A single leucine, set in a loop of a bacterial helix-turn-helix type 11 domain-containing protein, is touched by all three binding loops (CDRs) of the nanobody we start with. That protein is our target. Every structure and binding effect described here is computed, and none has been measured.

The target: MELESSEKSSEKIQSLMRRNPLATIQEMATDLGVSTRAIEKQIAKLKEAGQITRIGPDKGGHWKVMASPKKI

The starting nanobody: QVQLQESGGGLEQPGGSLRLSCATSGVIFRSVNIGWYRQAPGKQRELVATFLISGGILYADFVEGRFTISRDNAKNTVYLQMNGLRPEDTAVYYCHALEQSGGYSGSKTYWGQGTQVTVSS

Predicted starting complex, target first:
Amino acid sequence: MELESSEKSSEKIQSLMRRNPLATIQEMATDLGVSTRAIEKQIAKLKEAGQITRIGPDKGGHWKVMASPKKI
Amino acid sequence: QVQLQESGGGLEQPGGSLRLSCATSGVIFRSVNIGWYRQAPGKQRELVATFLISGGILYADFVEGRFTISRDNAKNTVYLQMNGLRPEDTAVYYCHALEQSGGYSGSKTYWGQGTQVTVSS
Repeated sequence: MELESSEKSSEKIQSLMRRNPLATIQEMATDLGVSTRAIEKQIAKLKEAGQITRIGPDKGGHWKVMASPKKI
Repeated sequence: QVQLQESGGGLEQPGGSLRLSCATSGVIFRSVNIGWYRQAPGKQRELVATFLISGGILYADFVEGRFTISRDNAKNTVYLQMNGLRPEDTAVYYCHALEQSGGYSGSKTYWGQGTQVTVSS
């Protein structure tokens, strides 16, 4: 199942990362009802836009959602 | 072969304290992210506190210094000391271990059975 729209999927992924900074690709895909490939594409987009970042290594690190919506 | 067994939940008054324990087997602490999540009625499961493989500890913002995660490597046990309890802390608390083999796309997740924490006036 593909994502409905880029903006809604982006917000849902960020909300999920805030409550679960250890979320795996599979957990995100299951929660949003989409493929793991769709999640990977959205993550790449969010990283490129500076809206999320990975703290620490990919293995053993965690997600951080940047405060870009309000730009504090 | 990984087993996580929580204990220590119960009923407390606002401002009270509880200490949760998670007995583990088959877990090498420096090889996993290990810690605590909670799920309140009608809400999604959320991180409370976790030790990270990368080192250090991650606390959710809502903890606000009230909870402390700790561990005893000799006993293979992880603890959550909960102080200043509030009604909104009412939830099932789960022990959680995350083993990652290939970054964030390869992983194996383990959950305990959960222990109920209820905070009421």

Numbering runs sequentially along each chain, with no antibody scheme. The target's leucine is Leu22, and a second target loop, Pro57 to Gly61, meets CDR2 and CDR3. Each round changes the nanobody and compares it with the parent sequence, the best design so far.

## Round 1: Positions 30, 100 and 101

In R30S+Q100E+S101R, Arg30 has no steady target contact, Gln100 hydrogen-bonds to the target's Gly60 backbone, and Ser101 grazes its Lys59. The predicted result is essentially unaltered binding. Glu100 keeps the hydrogen bond and adds a salt bridge to the target's Arg54, while Ser30 and Arg101 make no lasting contact. An exposed charge pair may barely repay the water it displaces.

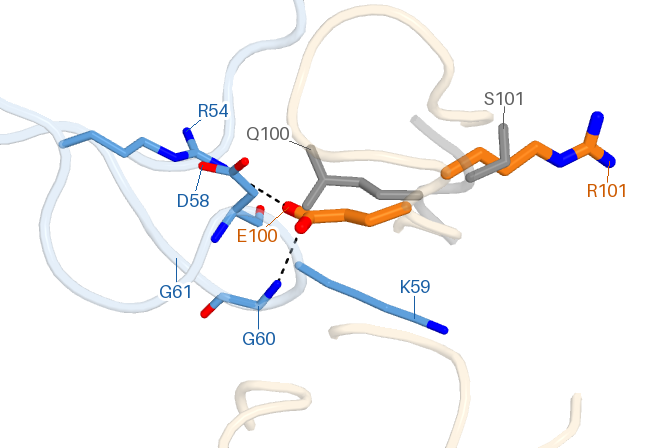
Q100E and S101R near the target's Arg54, Lys59 and Gly60, with old side chains gray, new ones orange and target residues blue. In every panel, a dashed line is a polar contact in that particular model; the discussion ignores those that don't recur across predictions.

## Round 2: Position 98

L98M replaces a CDR3 leucine resting on the target's Leu22 and Thr24. Predicted affinity is about unchanged. Methionine keeps only the Leu22 contact, which suggests some latitude in hydrophobic shape here.

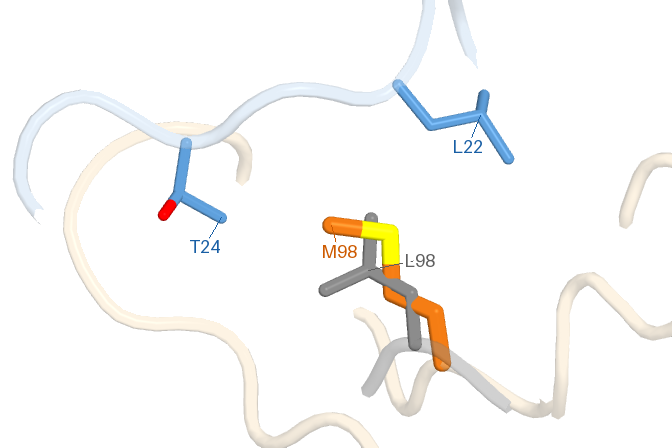
L98M beside the target's Leu22 and Thr24.

## Round 3: Positions 58, 101 and 103

L58P+S101R+G103F alters Leu58, which lies against the target's Pro21 and His62, and two residues that skim its Lys59. Against the parent sequence, it is expected to lose on binding. The model cannot place this variant reliably. Proline could distort CDR2, or phenylalanine could crowd CDR3.

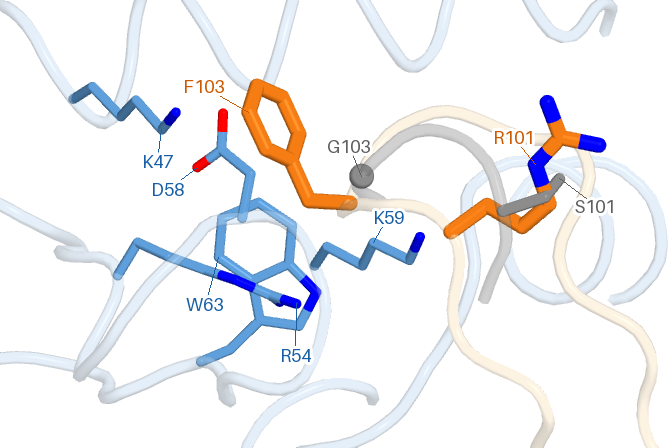
G103F and S101R laid onto the parent's pose, near the target's Asp58, Lys59 and Trp63.

## Round 4: Position 50

T50M lengthens a CDR2 residue that presses on the target's Leu22. The change produces weaker predicted binding. No dependable pose emerges, perhaps because methionine needs more room than this spot offers.

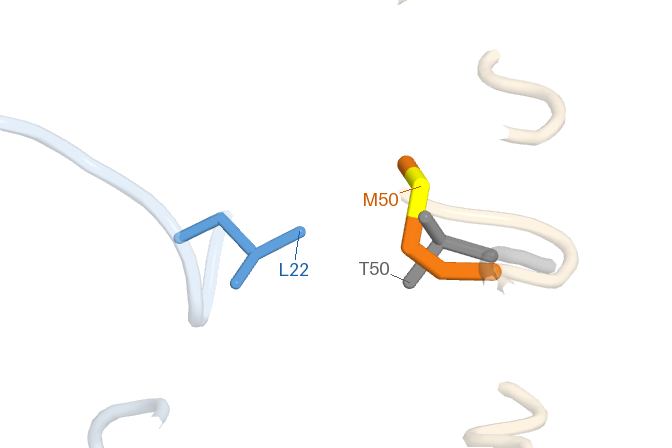
T50M beside the target's Leu22.

## Round 5: Position 101

S101A removes the hydroxyl from the serine brushing the target's Lys59. Computed affinity stays about level. Alanine makes the same faint contact, so the hydroxyl seems dispensable.

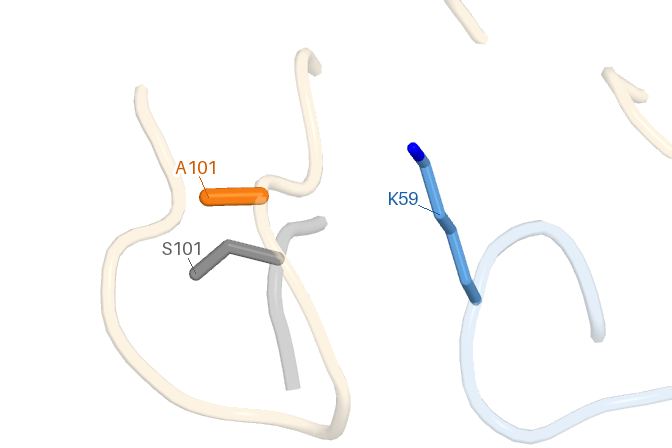
S101A near the target's Lys59.

## Round 6: Position 58

L58R puts a charge where leucine covers the target's Pro21 and His62. The parent sequence is predicted to bind better. The variant has no trustworthy pose, and those two rings probably suit a nonpolar partner.

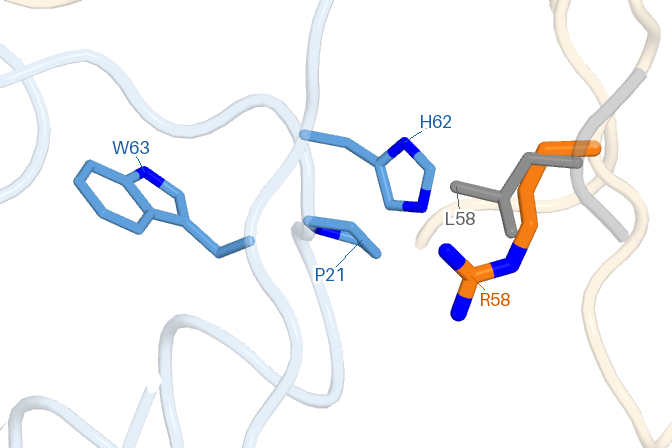
L58R near the target's Pro21 and His62.

## Round 7: Positions 52, 101 and 109

L52Y+S101Y+T109K enlarges three lightly engaged residues: Leu52 near the target's Leu22, Gly60 and His62, Ser101 near its Lys59, and Thr109 near its Glu27. Much weaker binding is predicted. The complex is too uncertain to reveal which change is responsible.

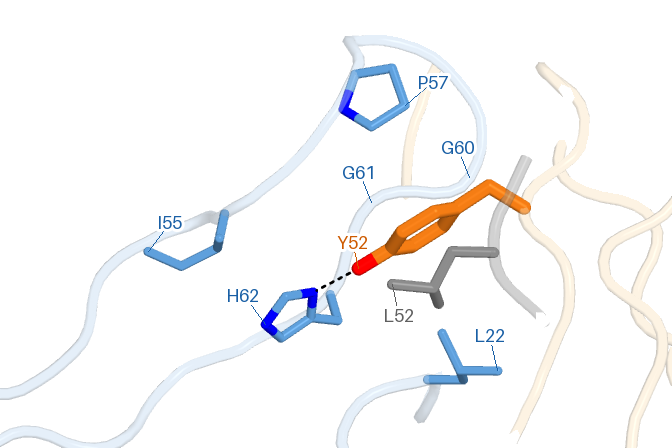
L52Y near the target's Leu22, Gly60 and His62.

## Round 8: Position 105

S105K replaces a CDR3 serine that just reaches the target's Ile25 and Glu40. Predicted affinity improves. Lysine lies against Glu40, and the opposite charges plausibly help, though no salt bridge is seen. The nanobody's Tyr104 loses contact with the target's Asp58 and its backbone bond to Ile25, but S105K enters the parent sequence.

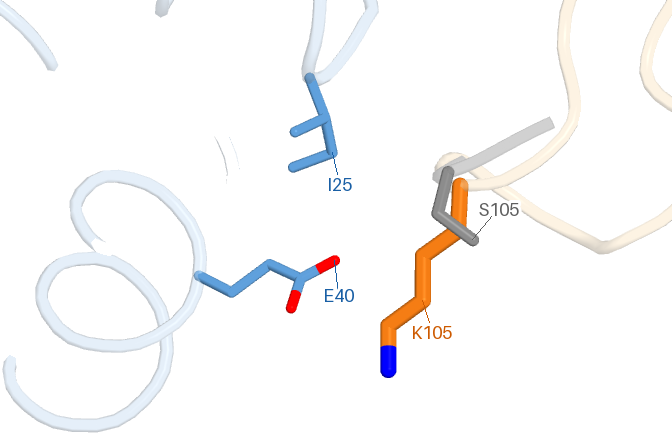
S105K beside the target's Ile25 and Glu40.

## Round 9: Position 58

L58I swaps the leucine on the target's Pro21 and His62 for its isomer. It roughly ties with the parent sequence on predicted binding. Isoleucine touches only His62, so nonpolar character may matter more than exact shape. Leucine stays.

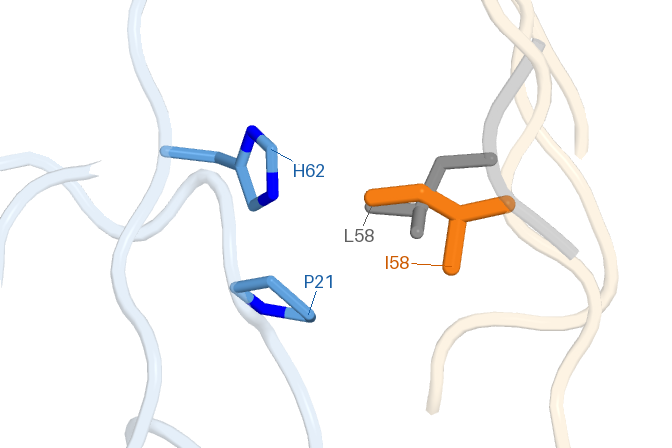
L58I near the target's Pro21 and His62.

## Round 10: Position 50

T50N makes the residue against the target's Leu22 more polar. The modelled result is weaker binding. Asparagine still reaches Leu22, but neighbouring contacts shift, and the nanobody's Asn33 loses its hold on that leucine. With methionine also faring worse, threonine's compact, branched shape appears to matter.

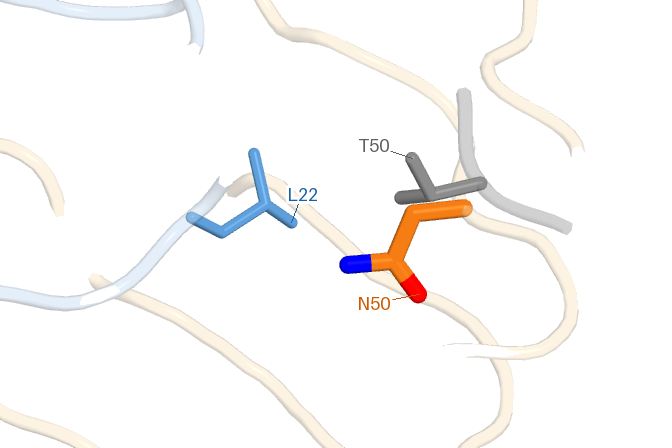
T50N beside the target's Leu22.

## Round 11: Position 33

N33K replaces the CDR1 asparagine leaning on the target's Leu22. Predicted affinity falls sharply. No convincing pose is found, possibly because a charge is costly to bury beside a leucine.

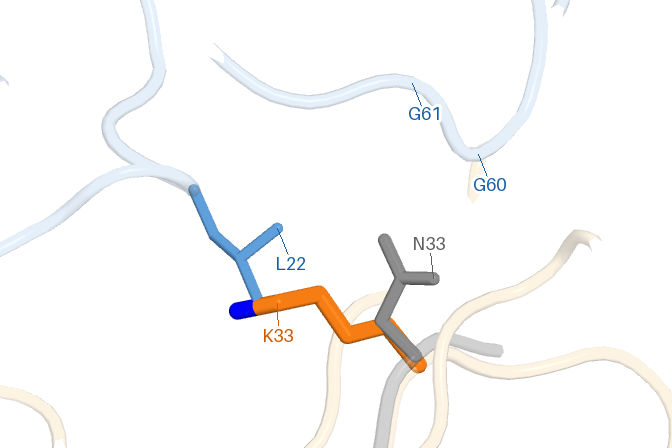
N33K laid onto the parent's pose, near the target's Leu22, Gly60 and Gly61.

## Round 12: Positions 50, 98 and 101

T50P+L98Y+S101F changes two residues touching the target's Leu22, plus the serine grazing its Lys59. The combination is expected to lose on binding. Pro50 and Tyr98 both meet Leu22, with Tyr98 also bonding to its backbone, while Phe101 finds no steady partner. These contacts do not explain the loss, though giving up Thr50 may contribute.

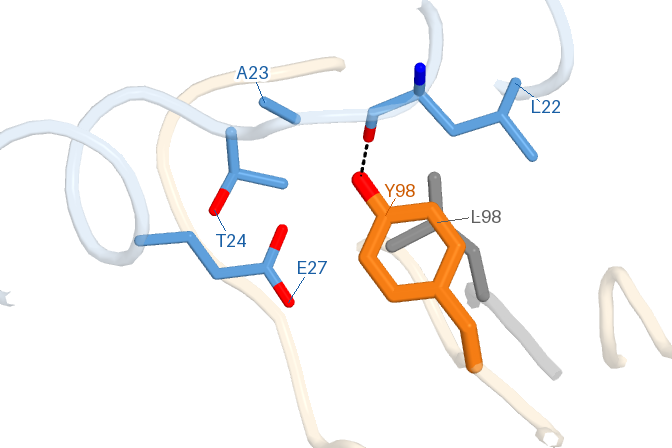
L98Y near the target's Leu22 and Thr24.

## Round 13: Positions 53, 101 and 109

In I53Y+S101V+T109M, Ile53 sits on the target's Gly60, Ser101 skims its Lys59, and Thr109 now rests on its Glu27. Together the changes give far weaker predicted binding. Without a reliable pose, the cause remains open.

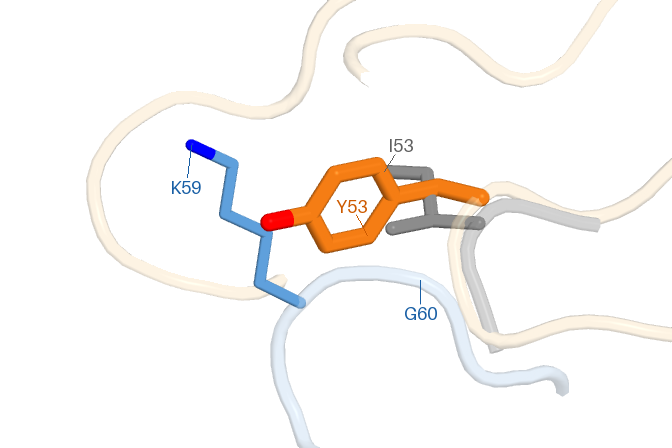
I53Y near the target's Lys59 and Gly60.

## Round 14: Positions 33, 53 and 109

N33Y+I53L+T109N changes residues that contact the target's Leu22, Gly60 and Glu27, respectively. Predicted affinity rises greatly.

Tyr33 spans the target's Leu22, Gly60 and Gly61, and hydrogen-bonds to both glycine backbones. Glycines leave their backbone accessible, which probably suits a flat ring tipped with a hydroxyl. Leu53 covers the target's Lys59 and Gly60, and Asn109 hydrogen-bonds to its Glu27. No change was tested alone, so the three share the credit and all are carried forward.

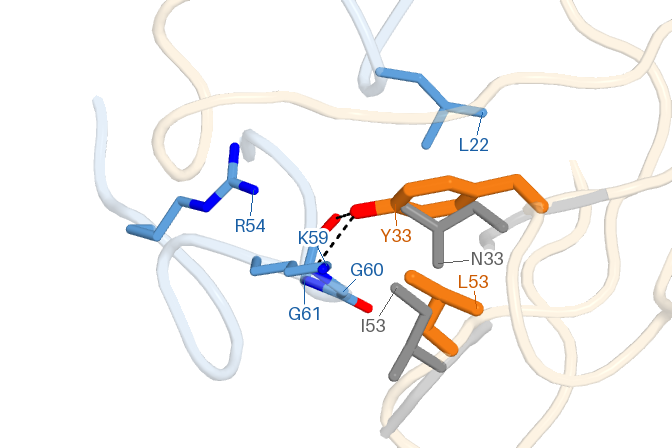
N33Y and I53L near the target's Leu22, Lys59, Gly60 and Gly61.

## Round 15: Position 109

N109R replaces the asparagine bonded to the target's Glu27. Against the parent sequence, it loses heavily on modelled binding. Arginine forms a salt bridge with Glu27, but the nanobody's Gln100, Tyr104 and Lys105 each lose a hydrogen bond. A long side chain here may push CDR3 out of place, which would also fit the lysine and methionine combinations.

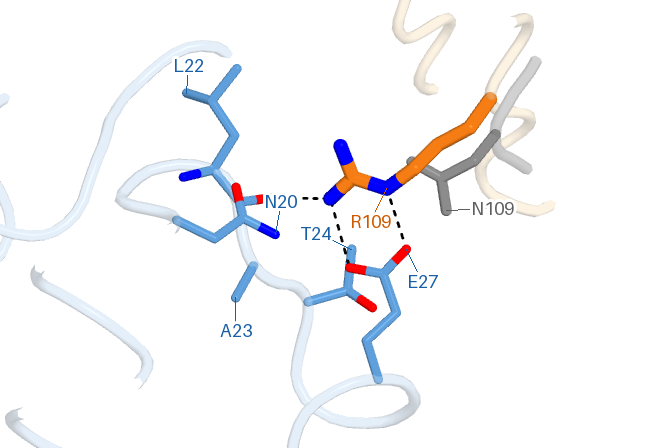
N109R near the target's Leu22 and Glu27.

## Round 16: Position 107

S107G removes a side chain from a residue that, in the current parent sequence, hydrogen-bonds to the target's Thr24 and Glu27. The change produces tighter predicted binding. Glycine only brushes the target's Thr24 and Gln26, so direct contacts do not account for the gain. Its flexibility may let CDR3 settle more comfortably. S107G is kept.

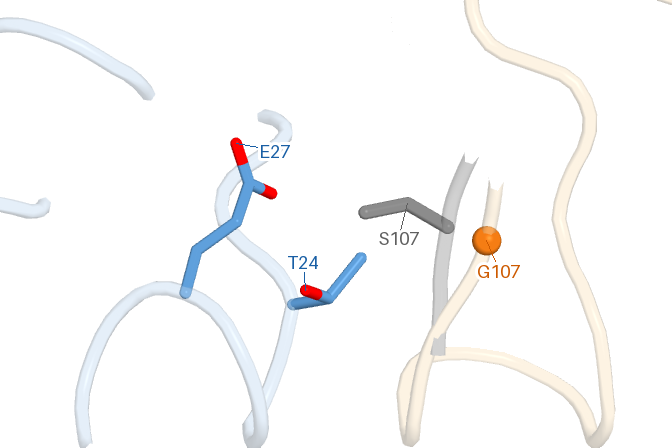
S107G near the target's Thr24 and Glu27.

## Round 17: Positions 54, 104 and 105

S54E+Y104R+K105S changes three well-connected residues. Ser54 touches the target's Pro57 and bonds to its Gly60, Tyr104 nestles among its Ile25, Arg54, Asp58 and Trp63, and Lys105 now pairs backbones with its Ile25 and Gln26. Computed affinity is reduced. Glu54 keeps only the Pro57 contact, Arg104 holds only Ile25 and Gln26, and Ser105 makes little contact. Any of these losses could contribute.

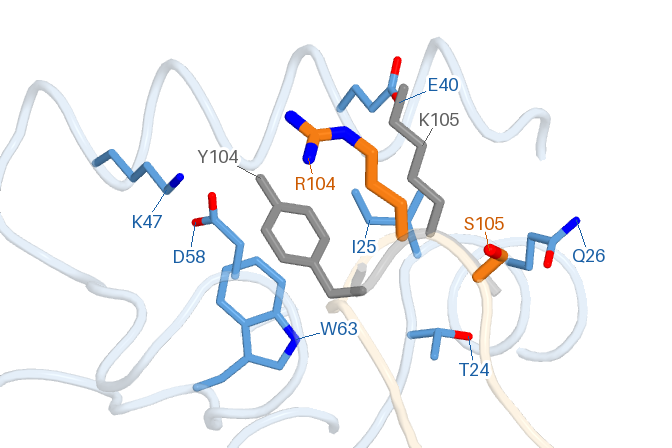
Y104R and K105S near the target's Ile25, Gln26, Asp58 and Trp63.

## Round 18: Positions 53, 100 and 106

In L53R+Q100E+G106P, Leu53 covers the target's Lys59 and Gly60, Gln100 bonds to its Asp58 and Gly60 backbones, and Gly106 skims its Thr24 and Gln26. The variant is predicted to bind far less well than the parent sequence. Pro106 meets Gln26, but Arg53 and Glu100 scarcely reach the target. A loosened grip on the glycine loop is a plausible cause.

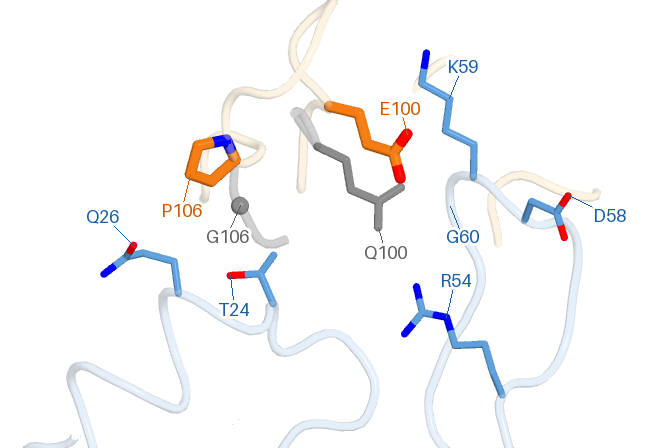
Q100E and G106P near the target's Gln26, Asp58, Lys59 and Gly60.

## What the predictions favor

The best design comes from round 16 and carries N33Y+I53L+S105K+S107G+T109N. Its modelled interface is confident, and it is predicted to bind far better than the starting nanobody.

Its sequence: QVQLQESGGGLEQPGGSLRLSCATSGVIFRSVYIGWYRQAPGKQRELVATFLLSGGILYADFVEGRFTISRDNAKNTVYLQMNGLRPEDTAVYYCHALEQSGGYKGGKNYWGQGTQVTVSS

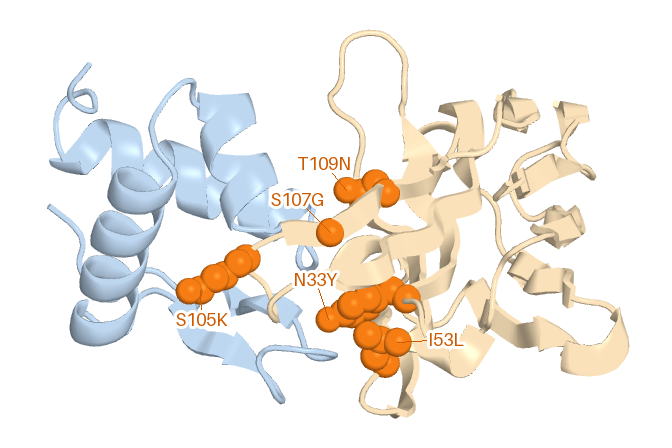
The final complex, with the target pale blue, the nanobody pale orange and the changed side chains as orange spheres.

The predictions favor a close fit around the target's Leu22 and glycine loop. On the nanobody, that means tyrosine at 33 reaching both, compact threonine at 50, and leucine at 53, with Ser54 and Gln100 bonding to the loop's backbone. Position 58 calls for a nonpolar side chain against the target's His62. The framework's Tyr37, Gln44, Glu46 and Leu47, never varied, hold the target's Arg19 to Pro21.

In CDR3, the preferred set is tyrosine at 104 against the target's Ile25 and Trp63, lysine at 105, glycine at 107, and a short polar residue at 109 facing its Glu27. Positions 98 and 101 tolerate conservative swaps.

The changes to avoid are positive charge at 33 or 58, a longer or more polar residue at 50, and a long side chain at 109, even one that makes a salt bridge.